The target was a DUF4352 domain-containing protein from Streptomyces.

Target sequence: MRTHHTAAILATAATLALTACGPADIKTKPDAATPTSATAADAPAASSSAPAAQTATIGSTLTLKGTGDGEQIAVTVKKWVDPAVSKNEYVKPTDGSRYVAAQLELVNTGTAPYDDSPSNGAKVADAEGQQFNSTLTMGITAGPELPSGVKIAPGGKALGYIVFEVPKDSKVALLHFGLNSGFAEQTGQWTIQ

Starting minibinder: MSIKKILKKFKKDMKEFAKDLYKRIVNYLEDNPDLSPETREILVFLIKILKEFYKIFQYINAR

Predicted starting complex, target first:
Amino acid sequence: MRTHHTAAILATAATLALTACGPADIKTKPDAATPTSATAADAPAASSSAPAAQTATIGSTLTLKGTGDGEQIAVTVKKWVDPAVSKNEYVKPTDGSRYVAAQLELVNTGTAPYDDSPSNGAKVADAEGQQFNSTLTMGITAGPELPSGVKIAPGGKALGYIVFEVPKDSKVALLHFGLNSGFAEQTGQWTIQ
Amino acid sequence: MSIKKILKKFKKDMKEFAKDLYKRIVNYLEDNPDLSPETREILVFLIKILKEFYKIFQYINAR
Repeated sequence: MRTHHTAAILATAATLALTACGPADIKTKPDAATPTSATAADAPAASSSAPAAQTATIGSTLTLKGTGDGEQIAVTVKKWVDPAVSKNEYVKPTDGSRYVAAQLELVNTGTAPYDDSPSNGAKVADAEGQQFNSTLTMGITAGPELPSGVKIAPGGKALGYIVFEVPKDSKVALLHFGLNSGFAEQTGQWTIQ
Repeated sequence: MSIKKILKKFKKDMKEFAKDLYKRIVNYLEDNPDLSPETREILVFLIKILKEFYKIFQYINAR
């Protein structure tokens, strides 16, 4: 007999969601970037010697600093999966969307322990610059997902997929990643072919 | 201790709570194939709501 109070808790959550029935979320421009940011053609401005963003290709490593003293992570996007397929029959993309996924390896090259939820700092962008946040899944066929929380001691690492939901017709062109759930000053960008 | 840090942690905690509850409900659906169709539909509806709730907190945290 495994009947529990679970239903009461679930009912409370459902009630709250009903009041936010319109967070189709889509109307908010969650990406604060300029809508006409024509490109990364802002270019190699010789006047600026140390940009906050770093750019690489899939398979390459970018070293990023976190907000805390001694926080430094070597981030590698090892694989890109498009489309990604959910292992769970109850977890499906919204109609008109598909899953995509990136396998990230986080190596703590700093001196401080690193504690984060990496999916919070990850975004993908389509060829037109529209950005999409990570989504919730319960496993994809490509391999294990990153834990929702990682704790990486100096010299340690974590490896796993982060999953995103994008429109079926979108062509995903970039992956963005920032430490500390995206609050760190530096971001890494990986071009996707 | 600062108010900004407290609010940042609260937003992160709410997002993680929604994620944890989502995963618990999905696992429950998997572990209980004999649920009545009505109960199953309610739980499937709830995970959809939790996913939308999670998206709201993703947006808030990104600001």

All structures and effects on binding described here were computed, not measured.

The first variant, V44K, replaced a binder helix 2 valine that packed against target Y90. Relative to the starting design, it did essentially nothing to predicted binding. The lysine still touched Y90, probably through its hydrocarbon stem, and the pose shifted, moving binder I47 off that ring. The starting design remained the template, the best design so far.

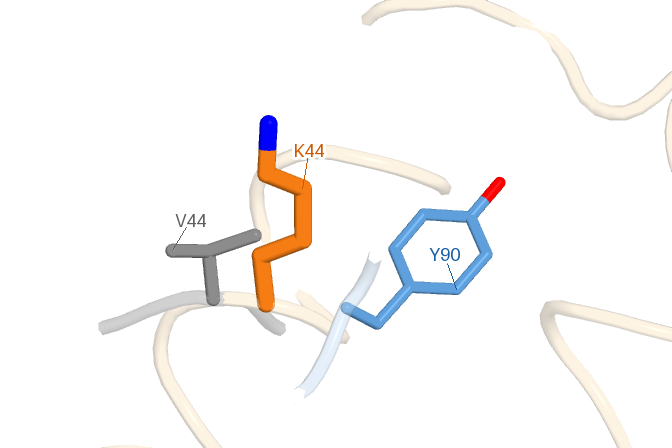
V44K beside target Y90, with the old side chain gray, the new one orange and target residues blue. The close-ups each come from a single predicted structure, whose polar contacts are dashed; some don't hold up in repeat predictions, and the text doesn't count them.

K19M replaced a helix 1 lysine lying against target L136. Flag on K19M: a large predicted affinity gain. The methionine packed on target S148, and the binder resettled into three new helix 1 contacts: L7 against target F183, and hydrogen bonds from K8 to target T67 and the K11 backbone to target N120. An uncharged, flexible side chain probably suited this uncharged patch better. This variant became the template.

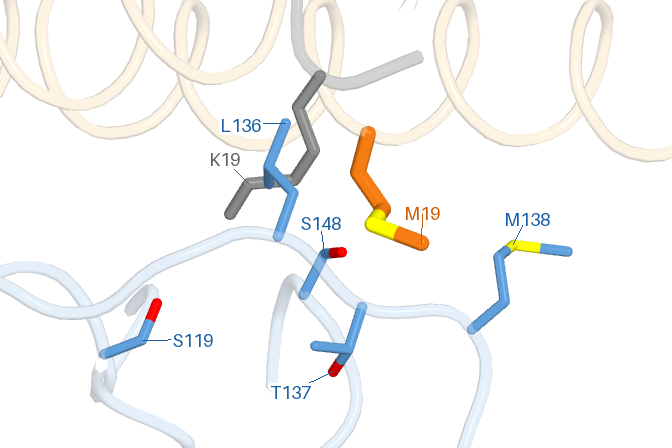
K19M with target L136, M138 and S148.

K23R changed a helix 1 lysine resting on target M138. The computed annotation was strongly affinity-reducing. Arginine kept that contact, but the pose moved and all three new helix 1 contacts disappeared. Its broader head may have fitted poorly here.

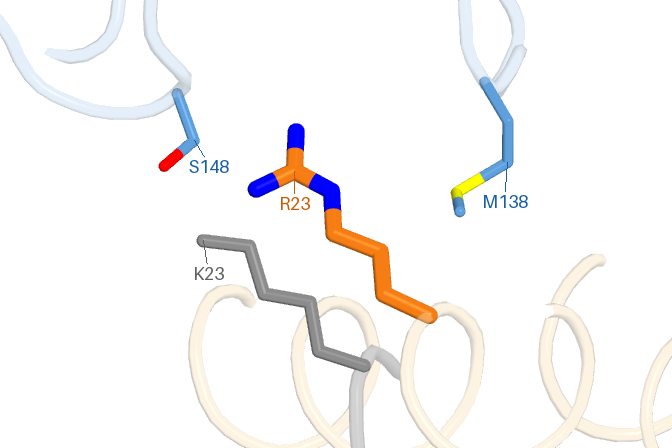
K23R with target M138 and S148.

K8R altered the binder lysine that hydrogen-bonded to target T67 and packed on N180 and F183. For K8R, predicted binding was steady. Arginine reproduced those contacts, suggesting that either long, basic residue could serve. The template kept K8.

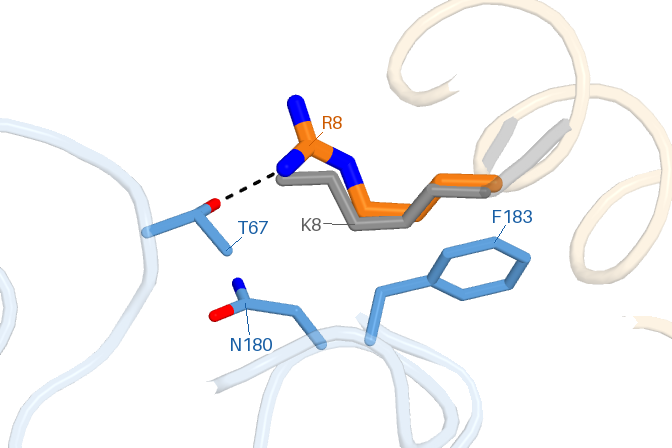
K8R with target T67, N180 and F183.

A62D replaced an alanine in the binder's C-terminal loop that touched target F183. In silico, affinity declined sharply relative to the template. The aspartate formed a salt bridge with target K123 and a hydrogen bond with N133, but the binder shifted and lost the three helix 1 contacts. The new polar pairs apparently could not repay the lost packing around F183.

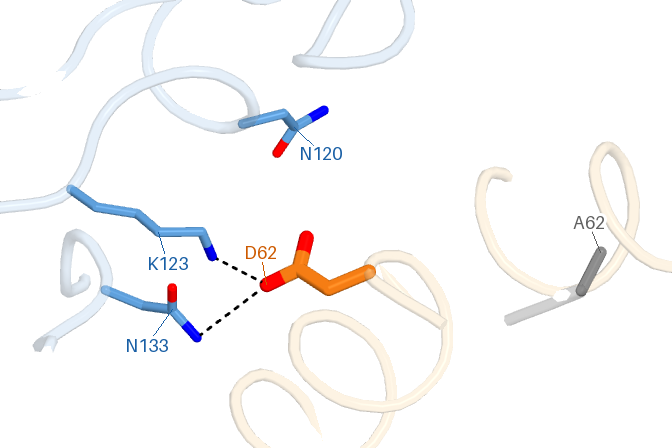
A62D with target N120, K123 and N133.

Y22K, Y54N and Y59H replaced three binder tyrosines. Y22 had covered target V91, L136, T137 and M138; Y54 had hydrogen-bonded to target S119 and S134 and packed on T135 and L136; Y59 had touched target N133. What the edits did, basically, was cut predicted binding severely. K22 no longer reached T137 or M138, N54 kept only L136, and H59 just grazed N133. Lost aromatic surface was a likely cause, though no edit could be singled out.

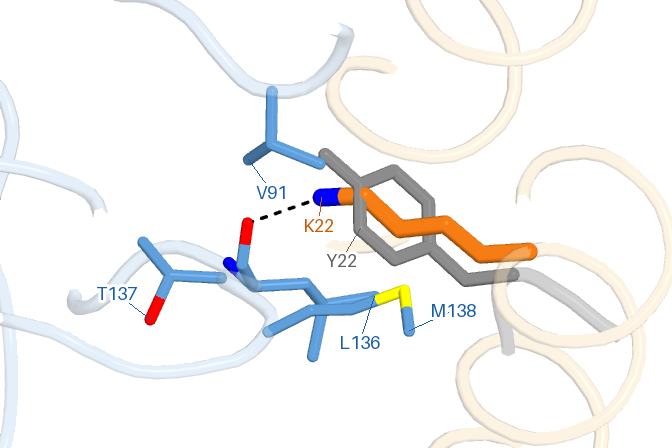
Y22K with target V91, L136, T137 and M138.

F17I changed a helix 1 residue with no steady target contact. The variant greatly reduced modelled binding. Isoleucine made no steady contact either, yet the pose shifted and the three helix 1 contacts were lost. The phenylalanine may have supported the binder's own helix packing.

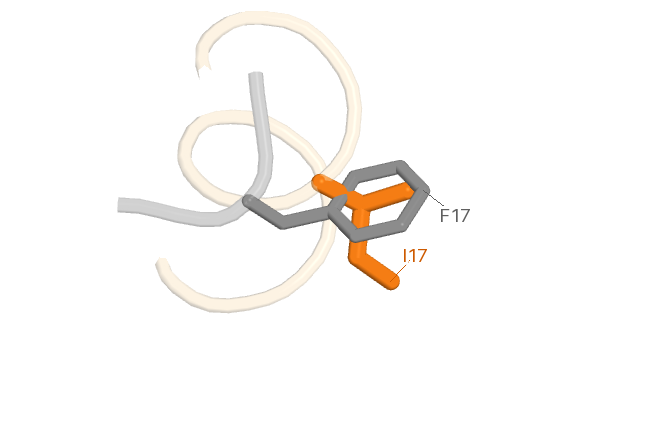
F17I, with no target residue close enough to draw.

M19S, L29V and S36H came together. Binder M19 had touched target S148, L29 had packed on target Y90, and loop residue S36 had no steady partner. The flag was a large predicted affinity loss. No reliable binding arrangement emerged, so new contacts could not be read. Shortening two hydrophobic contact residues was one plausible cause.

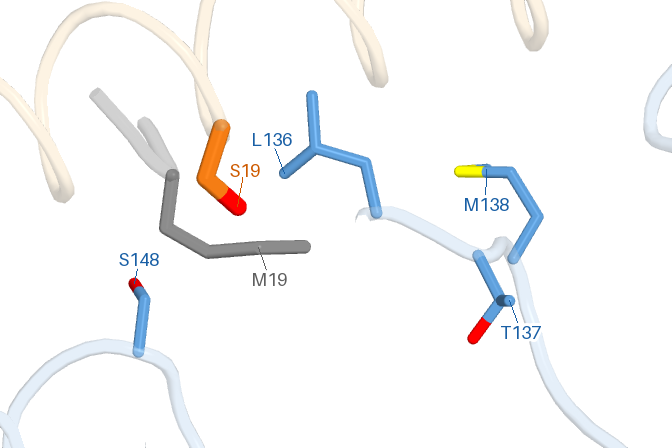
M19S with target L136, M138 and S148.

K51M replaced a helix 2 lysine that made a salt bridge with target E165 and a hydrogen bond with T94. It was annotated as strongly affinity-reducing in the prediction. Methionine packed on target L136 instead, and the shifted binder lost contacts with target Y90 and V91. This position probably needed its positive charge.

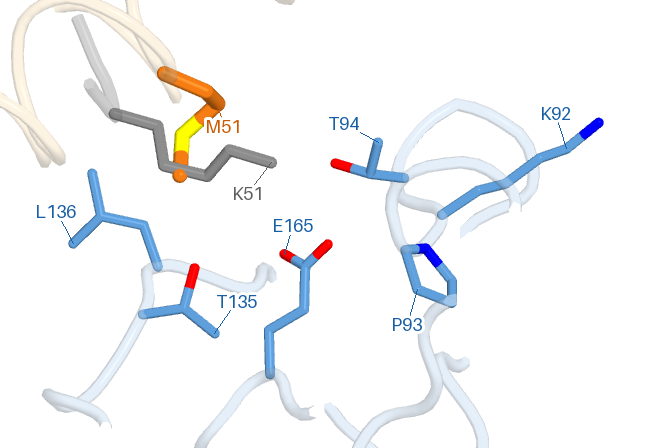
K51M with target T94, L136 and E165.

F53L changed a helix 2 phenylalanine with no steady target partner. Predicted binding was much lower. Leucine also stayed off the target, but the pose moved and the three helix 1 contacts went again. Its own contacts offered no explanation; the ring may have helped hold the helices in register.

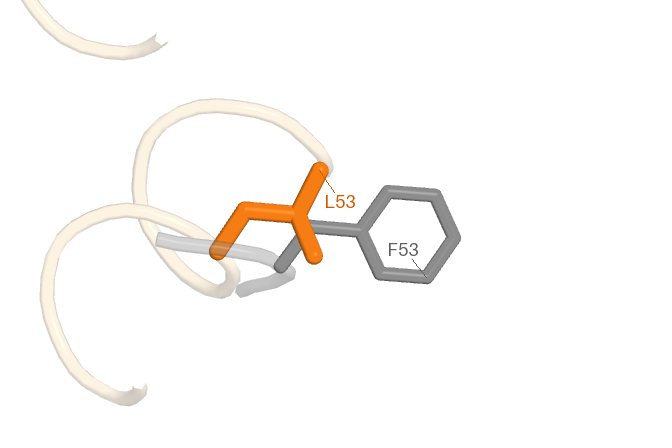
F53L, with no target residue close enough to draw.

The next variant combined K15L, I47V and K51Q. Binder K15 had hydrogen-bonded to target S119 and touched S117, N120 and S148; I47 had packed on target Y90; K51 had engaged target T94 and E165. Computed affinity fell far below the template's. L15 kept only N120, V47 had no steady partner, and Q51 hydrogen-bonded to target Y99 and the L136 backbone. The missing salt bridge echoed K51M, although any of the edits could have contributed.

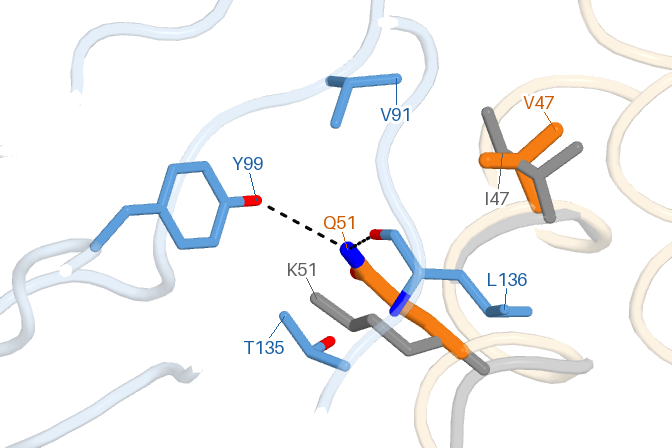
K51Q and I47V with target V91, Y99, T135 and L136.

L29N, E30Y and Y54H were made together. Binder L29 and E30 had packed on target Y90, E30 had also hydrogen-bonded to target N88, and Y54 had engaged target S119 and S134 through L136. In short, the edits sharply reduced predicted binding. The model could not place the binder with confidence, perhaps because two separate patches were disturbed at once.

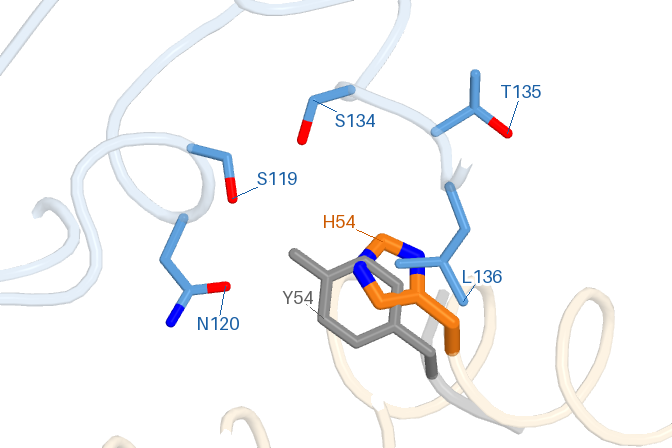
Y54H with target S119, S134, T135 and L136.

E30A changed only that glutamate, the partner of target N88 and Y90 at the end of helix 1. It greatly reduced expected binding, and again no dependable pose emerged. Alanine lacks both the reach and the hydrogen-bond acceptors of glutamate, so E30 probably anchored this end of the interface.

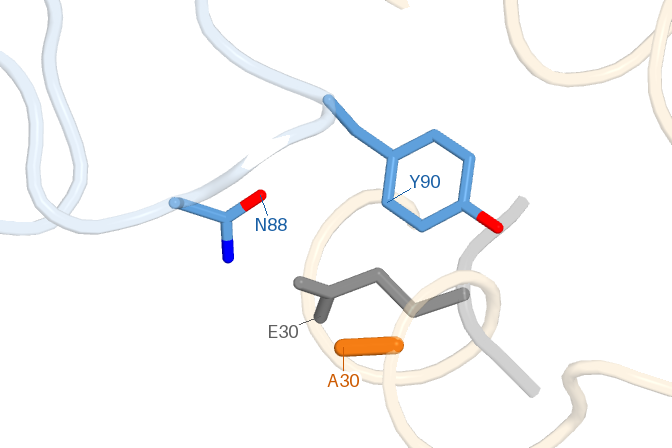
E30A with target N88 and Y90.

K23R returned alongside V26F and I60G. Binder K23 had touched target M138, V26 had packed on target V91 and M138, and loop residue I60 had skimmed target F183. The variant was flagged for a large predicted affinity loss, and its placement was uncertain. K23R had already fared badly alone, so little could be concluded about the other two edits.

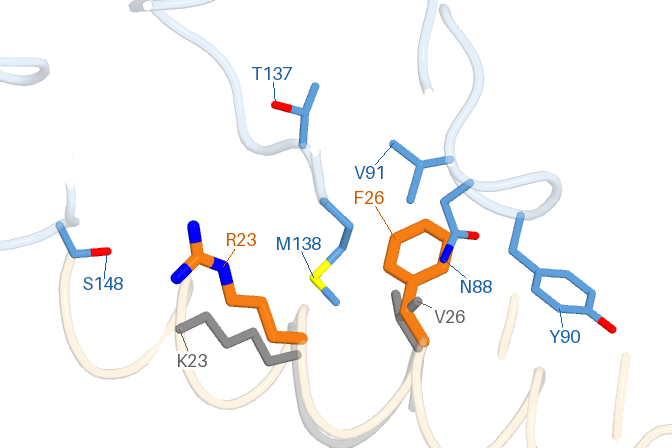
V26F and K23R with target Y90, V91 and M138.

K12L, V44L and F53W followed. Binder K12 had formed a salt bridge with target D115 and touched D116, V44 had brushed target Y90, and F53 had no steady partner. The computed annotation was strongly affinity-reducing. L44 packed on Y90, but L12 only grazed target N120, W53 stayed off the target, and the three helix 1 contacts vanished. Either the lost charge pair or altered packing within the binder might have been responsible.

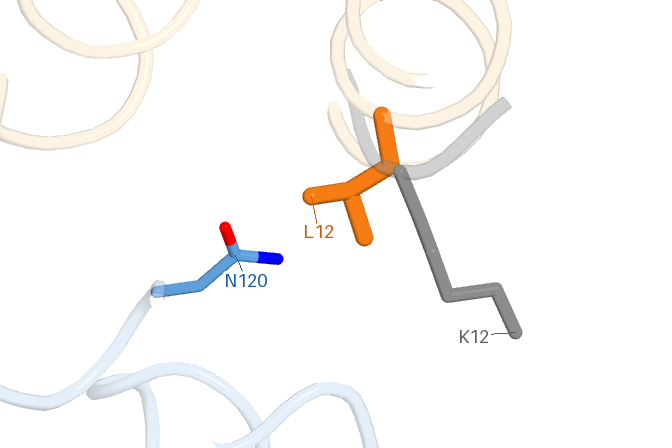
K12L with target N120.

K4R, E16I and R63N were combined. Binder K4 had lightly touched target F183, E16 had packed on target S148, and C-terminal R63 had hydrogen-bonded to the target G182 backbone. For this variant, predicted binding was higher. R4 packed on F183 and hydrogen-bonded to its backbone, I16 covered S148 and G149, and N63 had no steady partner. Fuller helix 1 packing plausibly outweighed the lost bond, though the edits were not separated. All three entered the template.

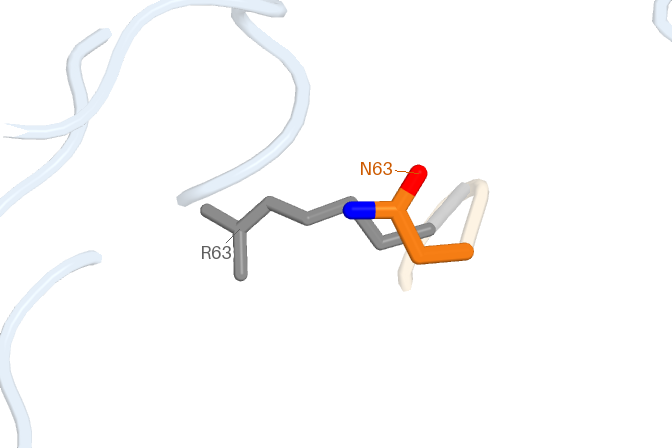
R63N, with no target residue close enough to draw.

Y59D replaced the helix 2 tyrosine lying against target N133. In silico, affinity improved over the template. The aspartate formed a salt bridge with target K123 and a hydrogen bond with N133, and binder Y22 gained a hydrogen bond to the target L136 backbone. A62D had found the same two partners, but position 59 apparently reached them without sacrificing the packing on target F183. The edit was kept.

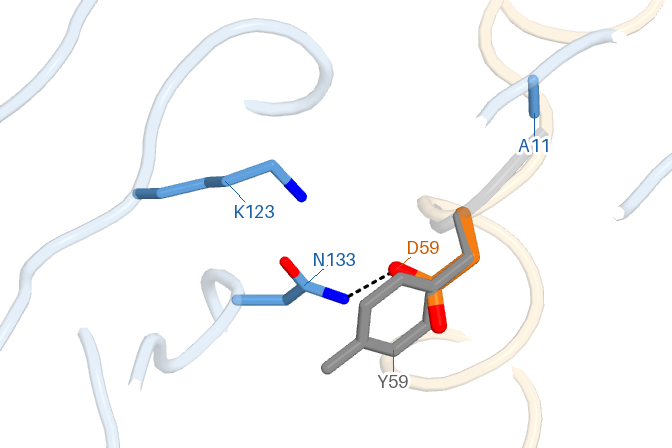
Y59D with target K123 and N133.

That variant was the best overall. It carried K4R, E16I, K19M, Y59D and R63N, had a confidently modelled interface, and was predicted to bind far better than the starting design.

Final sequence: MSIRKILKKFKKDMKIFAMDLYKRIVNYLEDNPDLSPETREILVFLIKILKEFYKIFQDINAN

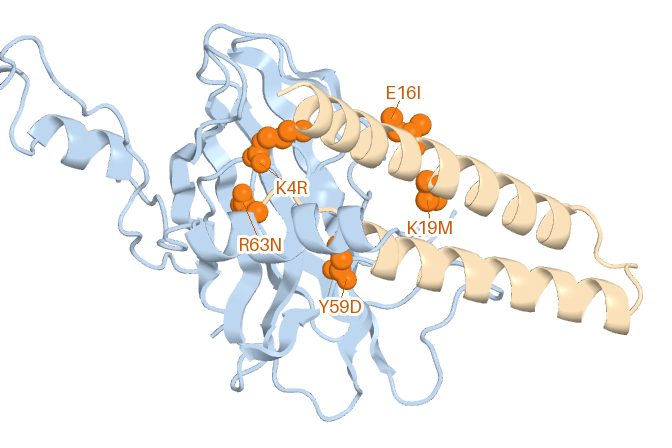
The final complex, with the target pale blue, the binder pale orange and side chains that differ from the start as orange spheres.

The predictions favored hydrophobic and aromatic side chains along the target's L136 to M138 stretch and nearby S148: binder M19, Y22, V26 and Y54, with I16 alongside. At one end, binder L29, E30 and I47 met target Y90, with E30 also hydrogen-bonding to N88. At the other, binder R4, L7, a long basic residue at 8 and the small A62 surrounded target F183. Complementary charges completed the interface: binder K51 with target E165, binder D59 with target K123 and, less directly tested, binder K12 with target D115.

The predictions disfavored removing the charge at binder position 51, truncating E30, placing arginine at 23 or aspartate at 62, and shrinking F17 or F53, even though neither steadily touched the target. New contacts tended not to help when they cost helix 1 its hold on target T67, N120 and F183.